Engineer: The target is ribosomal protein L7Ae/L30e/S12e/Gadd45 from Eubacteriales: MMENRIYQMIALCQKARQLVAGEFAAKQAVLEQEAKLVIIAEDASHNTKKLFNDKSGYRNISCKEWGTKEKLGSILGKEPRAVIAIVDENFAKKIDEMISKSQ

The starting binder is: QHEEEEDEEYERLEREAEKYLQRKILAYLKQLNNGKMSEEEFFRIVRKAAREHDRFKREIRRERRRRRRRRRRR

Predicted starting complex, target first:
């Protein structure tokens, strides 16, 4: 099954300005309780995965390991990105459902 | 000077166009989440809105350049 629809939805989320990308911005969004879903690239470092799973879990923010740094960066027109945070509940709900169905 | 007022007007138009696109995407997403729209319909409508938005921004930028060239002839 191709996962293009999930990447397309993330791109739309950025066009609607409802996500932040990169470890620093995503960490700030989690700490401030603005993040509704955190996506960690599957090829992110162990330290990155642990940090975001721990910080999100403590705050009851959904956190999913999905995609690759390269693809997440490229769909956003950026360098590879290990982490993104979605700040809109409606986007977060839809993307989370799509990722869960794909796994 | 009129030049600054015109530049501010164009910038305001771009900001308003961005806000309009954001609101449309979020509204269509709610319809998708509520089962009132299929995924195929959602992507079709949003892609169309994004293309229209990009065309509008290009037209604003083209008009801005045209007016700057007219002012320089003086």
């Amino acid at each position: 099954m191709m996962e293009n629809r999930i990447y397309q939805m993330i791109a739309l989320c950025q066009k609607a300005r409802q996500l932040v990308a990169g470890e620093f911005a995503a960490k700030q969004a989690v700490l401030e309780q603005e993040a509704k879903l955190v996506i960690i690239a599957e090829d992110a470092s162990h330290n990155t995965k642990k940090l975001f799973n721990d910080k999100s879990g403590y705050r009851n923010i959904s956190c999913k390991e999905w995609g690759t740094k390269e693809k997440l960066g490229s769909i956003l027109g950026k360098e590879p990105r290990a982490v993104i945070a979605i700040v809109d509940e409606n986007f977060a709900k839809k993307i989370d459902e799509m990722i869960s169905k794909s796994q | 000077q009129h030049e600054e007022e015109e530049d501010e007007e164009y910038e305001r138009l771009e900001r308003e166009a961005e806000k309009y696109l954001q609101r449309k995407i979020l509204a269509y997403l709610k319809q998708l989440n509520n089962g009132k729209m299929s995924e195929e319909e959602f992507f079709r409508i949003v892609r169309k809105a994004a293309r229209e938005h990009d065309r509008f921004k290009r037209e604003i930028r083209r008009e801005r350049r045209r007016r700057r060239r007219r002012r320089r002839r003086r």

Analyst: Every structure and substitution effect here is computed, not measured.

Engineer: Does p.Ile25Leu + p.Leu32Gln reduce the binder's hold on the target?

Analyst: Yes, the predicted hold is reduced, so the start remains the running best. Binder position 25, in the first helix, trades target Lys15, Ala16 and Phe91 for Leu12. Position 32 replaces packing against target Lys94 with a hydrogen bond. Binder Asp54 gains a salt bridge to target Lys15, apparently insufficient compensation.

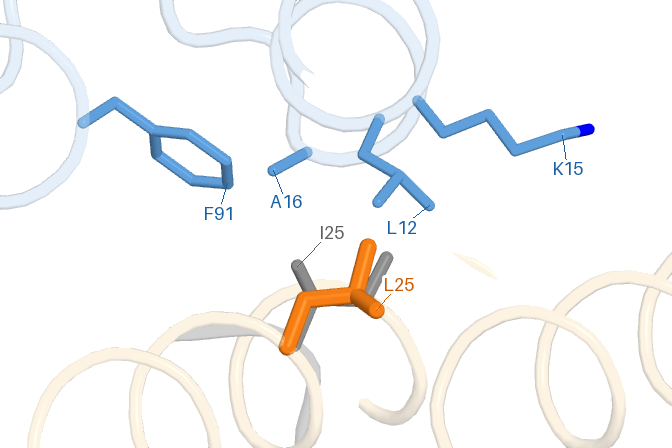
p.Ile25Leu near target Leu12, Lys15, Ala16 and Phe91, with the old side chain gray, the new orange and the target blue. Each close-up shows one of several predicted models, with close polar atoms joined by dashes; a bond that most other predictions lack is treated as absent in the text.

Engineer: What consequence does p.Leu21Ile + p.Ile25Arg + p.Leu29Phe have?

Analyst: Predicted binding becomes far weaker. The binder shifts: its Phe29 additionally reaches target Met9 and Leu12, but position 21 loses target Lys15, and Arg25 only grazes target Leu12. Charge and extra bulk may both suit this largely nonpolar patch poorly.

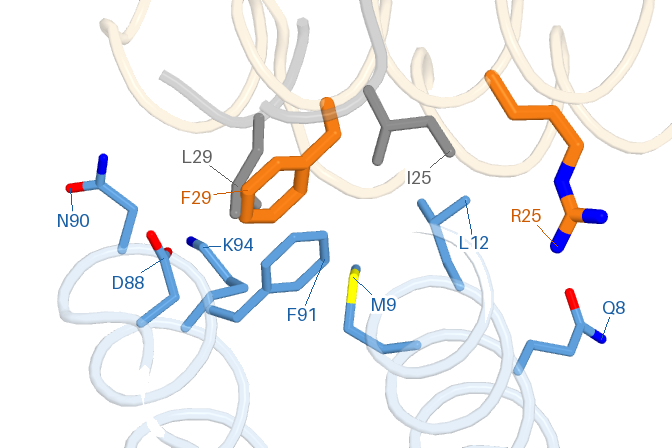
p.Leu29Phe and p.Ile25Arg near target Met9, Leu12 and Phe91.

Engineer: How does p.Leu29Tyr + p.Asn33Met + p.Glu39Arg affect recognition?

Analyst: Predicted recognition suffers badly, with no reliable placement of the binder. Previously its Leu29 lay against target Asn90, Phe91 and Lys94, its Asn33 hydrogen-bonded to Asn90's backbone, and its Glu39 paired with Lys94. Crowding, a lost hydrogen bond and charge reversal are all plausible causes.

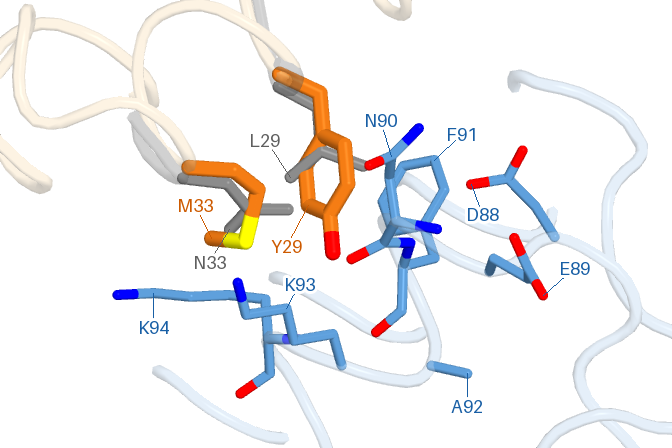
p.Leu29Tyr and p.Asn33Met overlaid on the earlier pose, near target Asn90, Phe91 and Lys94.

Engineer: Evaluate p.Leu29Ser + p.Lys30Ala + p.Phe43Leu: better, worse or equivalent?

Analyst: Worse, by prediction. Binder Ser29 keeps only target Phe91, and Leu43, in the second helix, no longer reaches target Leu12. Position 30 skims target Asn90 either way. The smaller side chains probably cover too little hydrophobic surface.

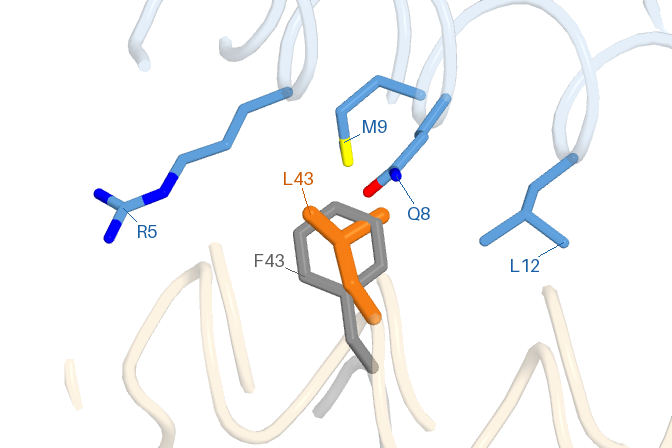
p.Phe43Leu near target Arg5, Gln8, Met9 and Leu12.

Engineer: With p.Ile25Leu + p.Val46Ala, would the binder hold more firmly?

Analyst: Yes, it is predicted to, and this becomes the running best. Binder Leu25 retains target Lys15 and Ala16 but leaves Phe91, while Ala46 still touches target Leu12. Binder Gln22 gives up target Arg17 and hydrogen-bonds to Ala16's backbone, and binder Asp54 pairs with target Lys15. Leu25 and that salt bridge also appeared in the first design, so context matters; perhaps the smaller alanine lets the helices settle better.

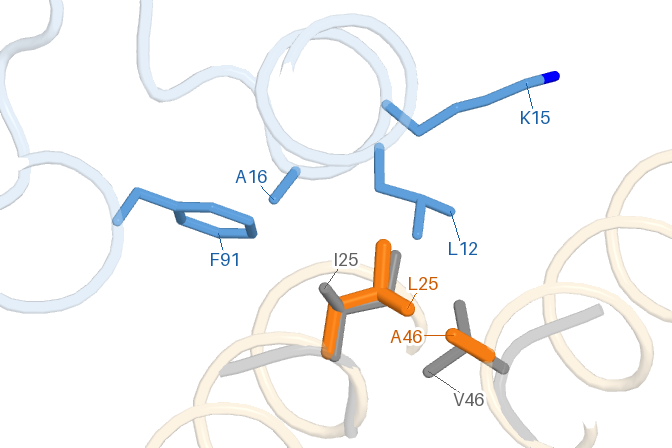
p.Ile25Leu and p.Val46Ala near target Leu12, Lys15, Ala16 and Phe91.

Engineer: Does p.Leu21Ile + p.Phe42Gly + p.Asp54Leu loosen the hold?

Analyst: Yes, the predicted hold is greatly reduced. Binder Ile21 still meets target Lys15, but Gly42 abandons target Met9 and Leu12, and Leu54 cannot form the salt bridge. Binder Phe43 also loses target Leu12. Both hydrophobic cover and charge pairing disappear, and either could matter.

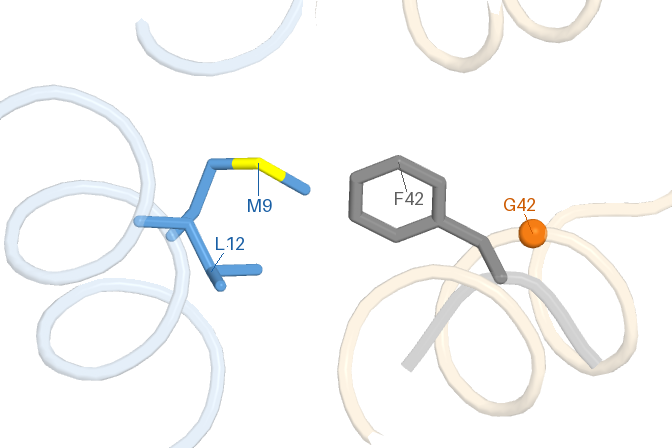
p.Phe42Gly near target Met9 and Leu12.

Engineer: What does p.Glu16Ala + p.Gln22Arg + p.Arg47Gly do to binding?

Analyst: Predicted binding is essentially unchanged, so the running best stands. Binder Arg22 rests on target Ala16 without the hydrogen bond, suggesting that bond is dispensable. Binder position 16 has no steady contact, and Arg47 had only brushed target Gln8.

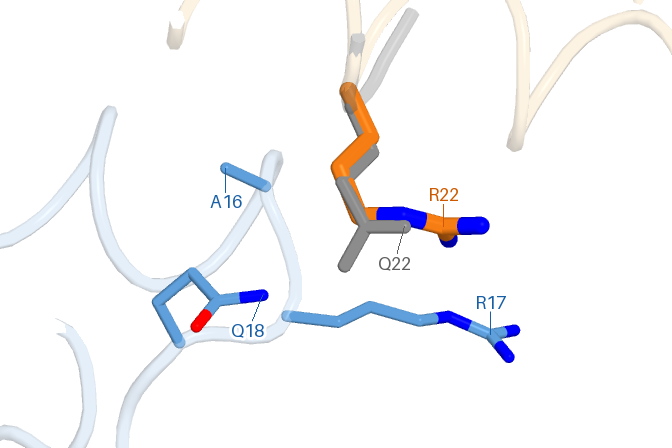
p.Gln22Arg near target Ala16, Arg17 and Gln18.

Engineer: What is the effect of p.Glu18Gln + p.Leu29Ile + p.Arg73Tyr on recognition?

Analyst: Predicted recognition improves, making this the running best. Binder Gln18 exchanges a salt bridge with target Arg17 for packing against it and a hydrogen bond to target Lys15's backbone, which an amide can donate. Binder Ile29 keeps target Asn90, Phe91 and Lys94 and adds Met9, so its branched shape may fit better. Position 73 makes no steady contact. Binder Leu26 and Asn33 gain contacts while Leu21 eases off target Lys15. No single substitution can take the credit.

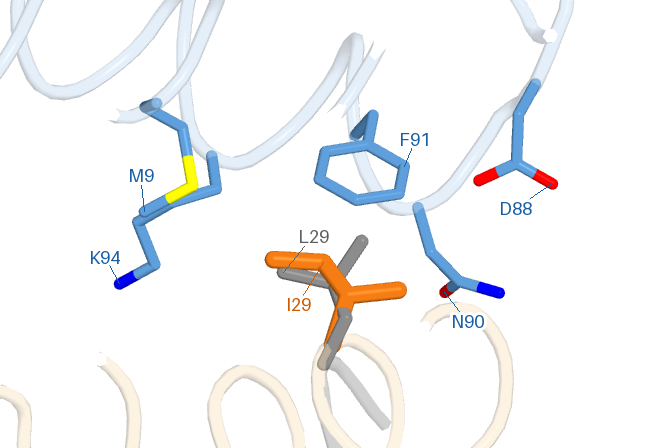
p.Leu29Ile near target Met9, Asn90, Phe91 and Lys94.

Engineer: How does p.Gln22Leu + p.Leu32Gln + p.Asn33Thr rate?

Analyst: Far worse in the predictions, with no dependable bound arrangement. The substitutions replace binder Gln22's bond to target Ala16, Leu32's packing on target Lys94 and Asn33's hydrogen bonds to target Asn90. Since position 22 tolerated arginine, I suspect the other two, though leucine there could also hurt.

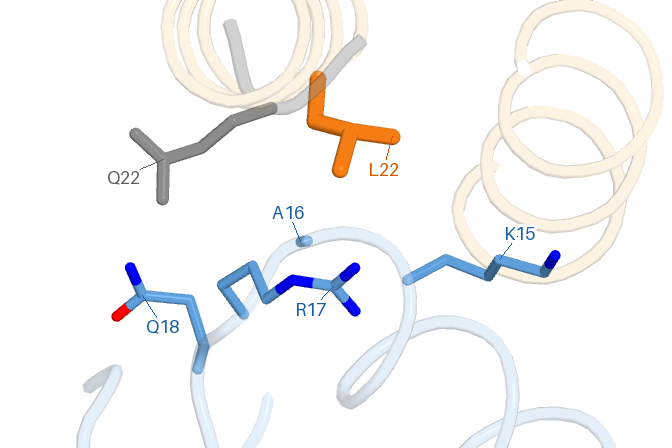
p.Gln22Leu overlaid on the earlier pose, near target Ala16, Arg17 and Gln18.

Engineer: Would p.Glu14Leu + p.Gln22Lys + p.Arg71Lys give a firmer hold?

Analyst: No, the predicted hold is about as before. Binder Lys22 loses the hydrogen bond and only grazes target Ala16 and Gln18; positions 14 and 71 lack steady contacts. Binder Lys57 approaches the like-charged target Lys15 without evident cost.

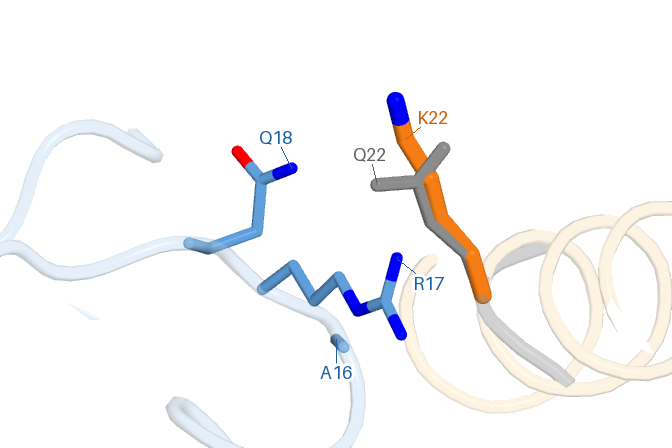
p.Gln22Lys near target Ala16, Arg17 and Gln18.

Engineer: Does p.Leu21Val + p.Lys30Arg reduce the hold?

Analyst: No, the predicted hold is unaffected. Binder Val21 and Arg30 turn glancing contacts into packing on target Lys15 and Asn90, respectively, and binder Ala50 and His53 also engage that lysine. These additions bring no evident gain.

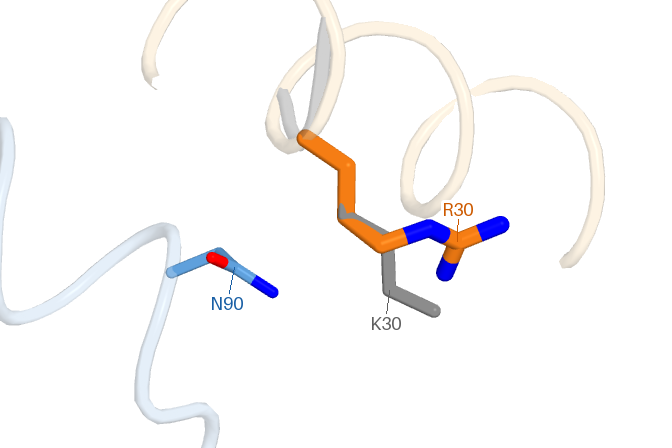
p.Lys30Arg near target Asn90.

Engineer: What follows from p.Glu6Pro + p.Gln22Lys?

Analyst: No real change in predicted binding. Binder Lys22 again forgoes the bond to target Ala16. Proline can disrupt a helix, but position 6 lies near the binder's beginning, without steady target contact.

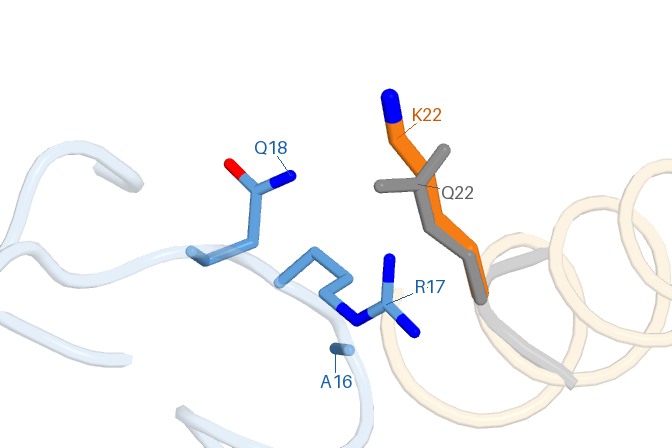
p.Gln22Lys beside target Ala16, Arg17 and Gln18.

Engineer: How does recognition respond to p.Lys30Arg + p.Arg71Lys?

Analyst: Predicted recognition looks essentially the same. Binder Arg30 settles against target Asn90, position 71 stays uninvolved, and binder Glu40 loses its salt bridge to target Arg5.

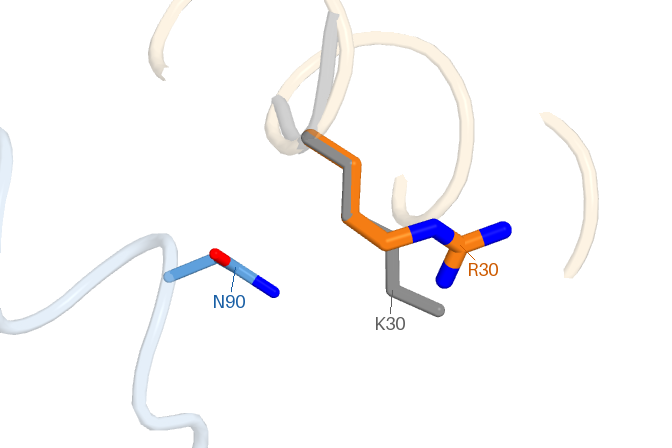
p.Lys30Arg beside target Asn90.

Engineer: Is p.Lys30Arg + p.Asn34Ala better, worse or equivalent?

Analyst: Equivalent, as modelled. Binder Arg30 again gains target Asn90 while Glu40 loses target Arg5, so these may offset or both be minor. Binder position 34 has no steady contact either way.

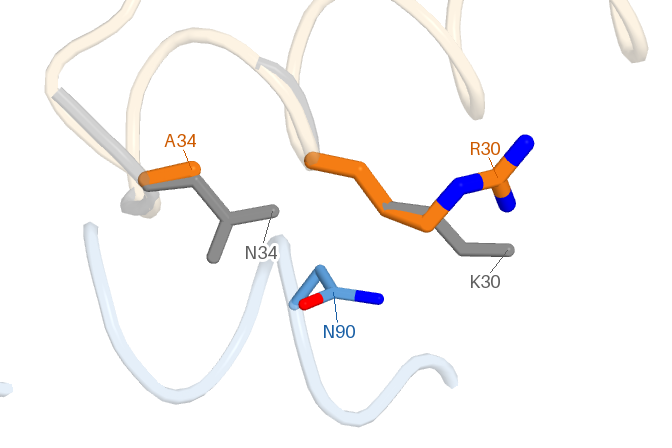
p.Lys30Arg and p.Asn34Ala, with target Asn90.

Engineer: Would the binder hold more firmly with p.Gln22Lys + p.Arg67Lys?

Analyst: No, about as firmly, by prediction. Binder position 67 keeps its charge and stays off the interface, while Lys22's looser contact with target Ala16 again seems harmless.

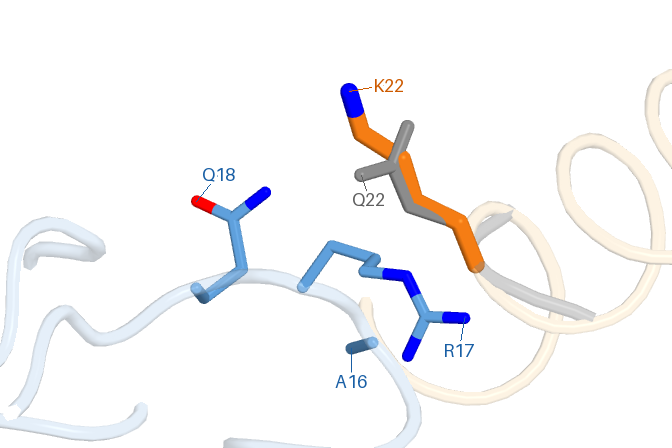
p.Gln22Lys with target Ala16, Arg17 and Gln18.

Engineer: Does p.Leu32Pro + p.Phe43Ala weaken the hold?

Analyst: Yes, the predicted hold drops sharply. Binder Ala43 loses the ring's contacts with target Arg5, Gln8, Met9 and Leu12. Binder Pro32 leaves target Lys94 and may distort the first helix, consistent with neighbouring Asn33 losing its bonds to target Asn90.

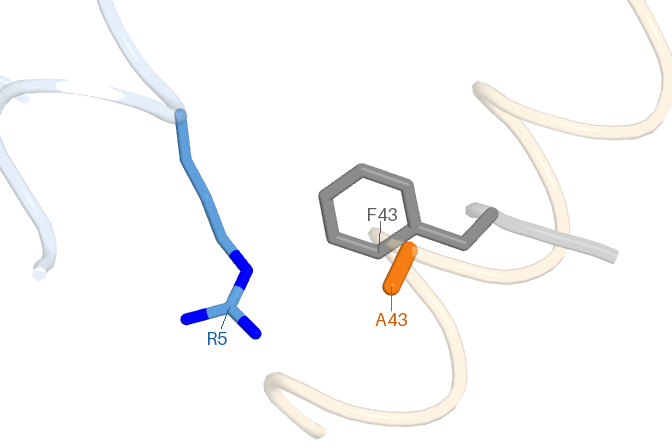
p.Phe43Ala near target Arg5, with the old binder overlaid on the new pose.

Engineer: What consequence does p.Lys19Leu + p.Lys30Arg have?

Analyst: Essentially none for predicted binding. Binder position 19 has no steady contact, Arg30 lies against target Asn90, and Gln22 loses its bond to target Ala16. The running best stands.

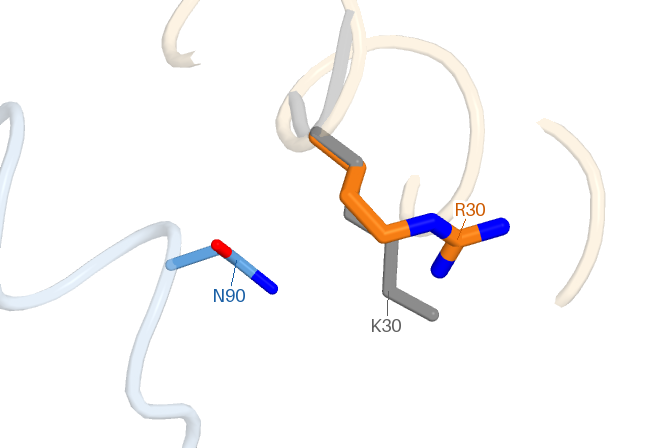
p.Lys30Arg with target Asn90.

Engineer: Which design is best overall?

Analyst: The predictions favor p.Glu18Gln + p.Ile25Leu + p.Leu29Ile + p.Val46Ala + p.Arg73Tyr, whose interface is confidently modelled: QHEEEEDEEYERLEREAQKYLQRKLLAYIKQLNNGKMSEEEFFRIARKAAREHDRFKREIRRERRRRRRRRRYR

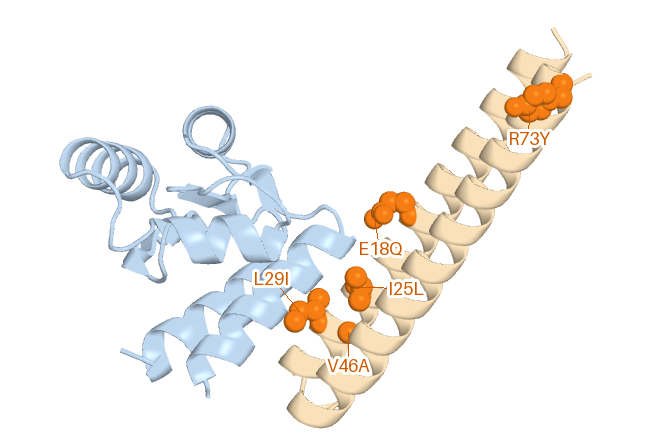
The final complex, target pale blue and binder pale orange, with side chains that differ from the start as orange spheres.

Engineer: What does this target want from a binder?

Analyst: The predictions favor a hydrophobic centre. Binder Phe42 and Phe43 cover target Met9 and Leu12, with small Ala46 alongside. Aliphatic binder residues at 25, 26, 29 and 32 span target Lys15, Ala16, Phe91 and Lys94.

Around that centre, they favor amides at binder positions 18 and 33, bonding to the backbone of target Lys15 and Asn90. Acidic binder residues meet positive charges: Asp54 pairs with target Lys15, and Glu39 and Glu40 now with target Arg5, although Glu40's bridge seems dispensable. Binder position 22 tolerates lysine or arginine, and 30 tolerates arginine, without predicted gain.

The predictions argue against shrinking either phenylalanine, placing arginine at 25, putting an aromatic residue or serine at 29, or replacing Leu32 or Asn33. Each warning comes from combined substitutions, so individual blame remains uncertain.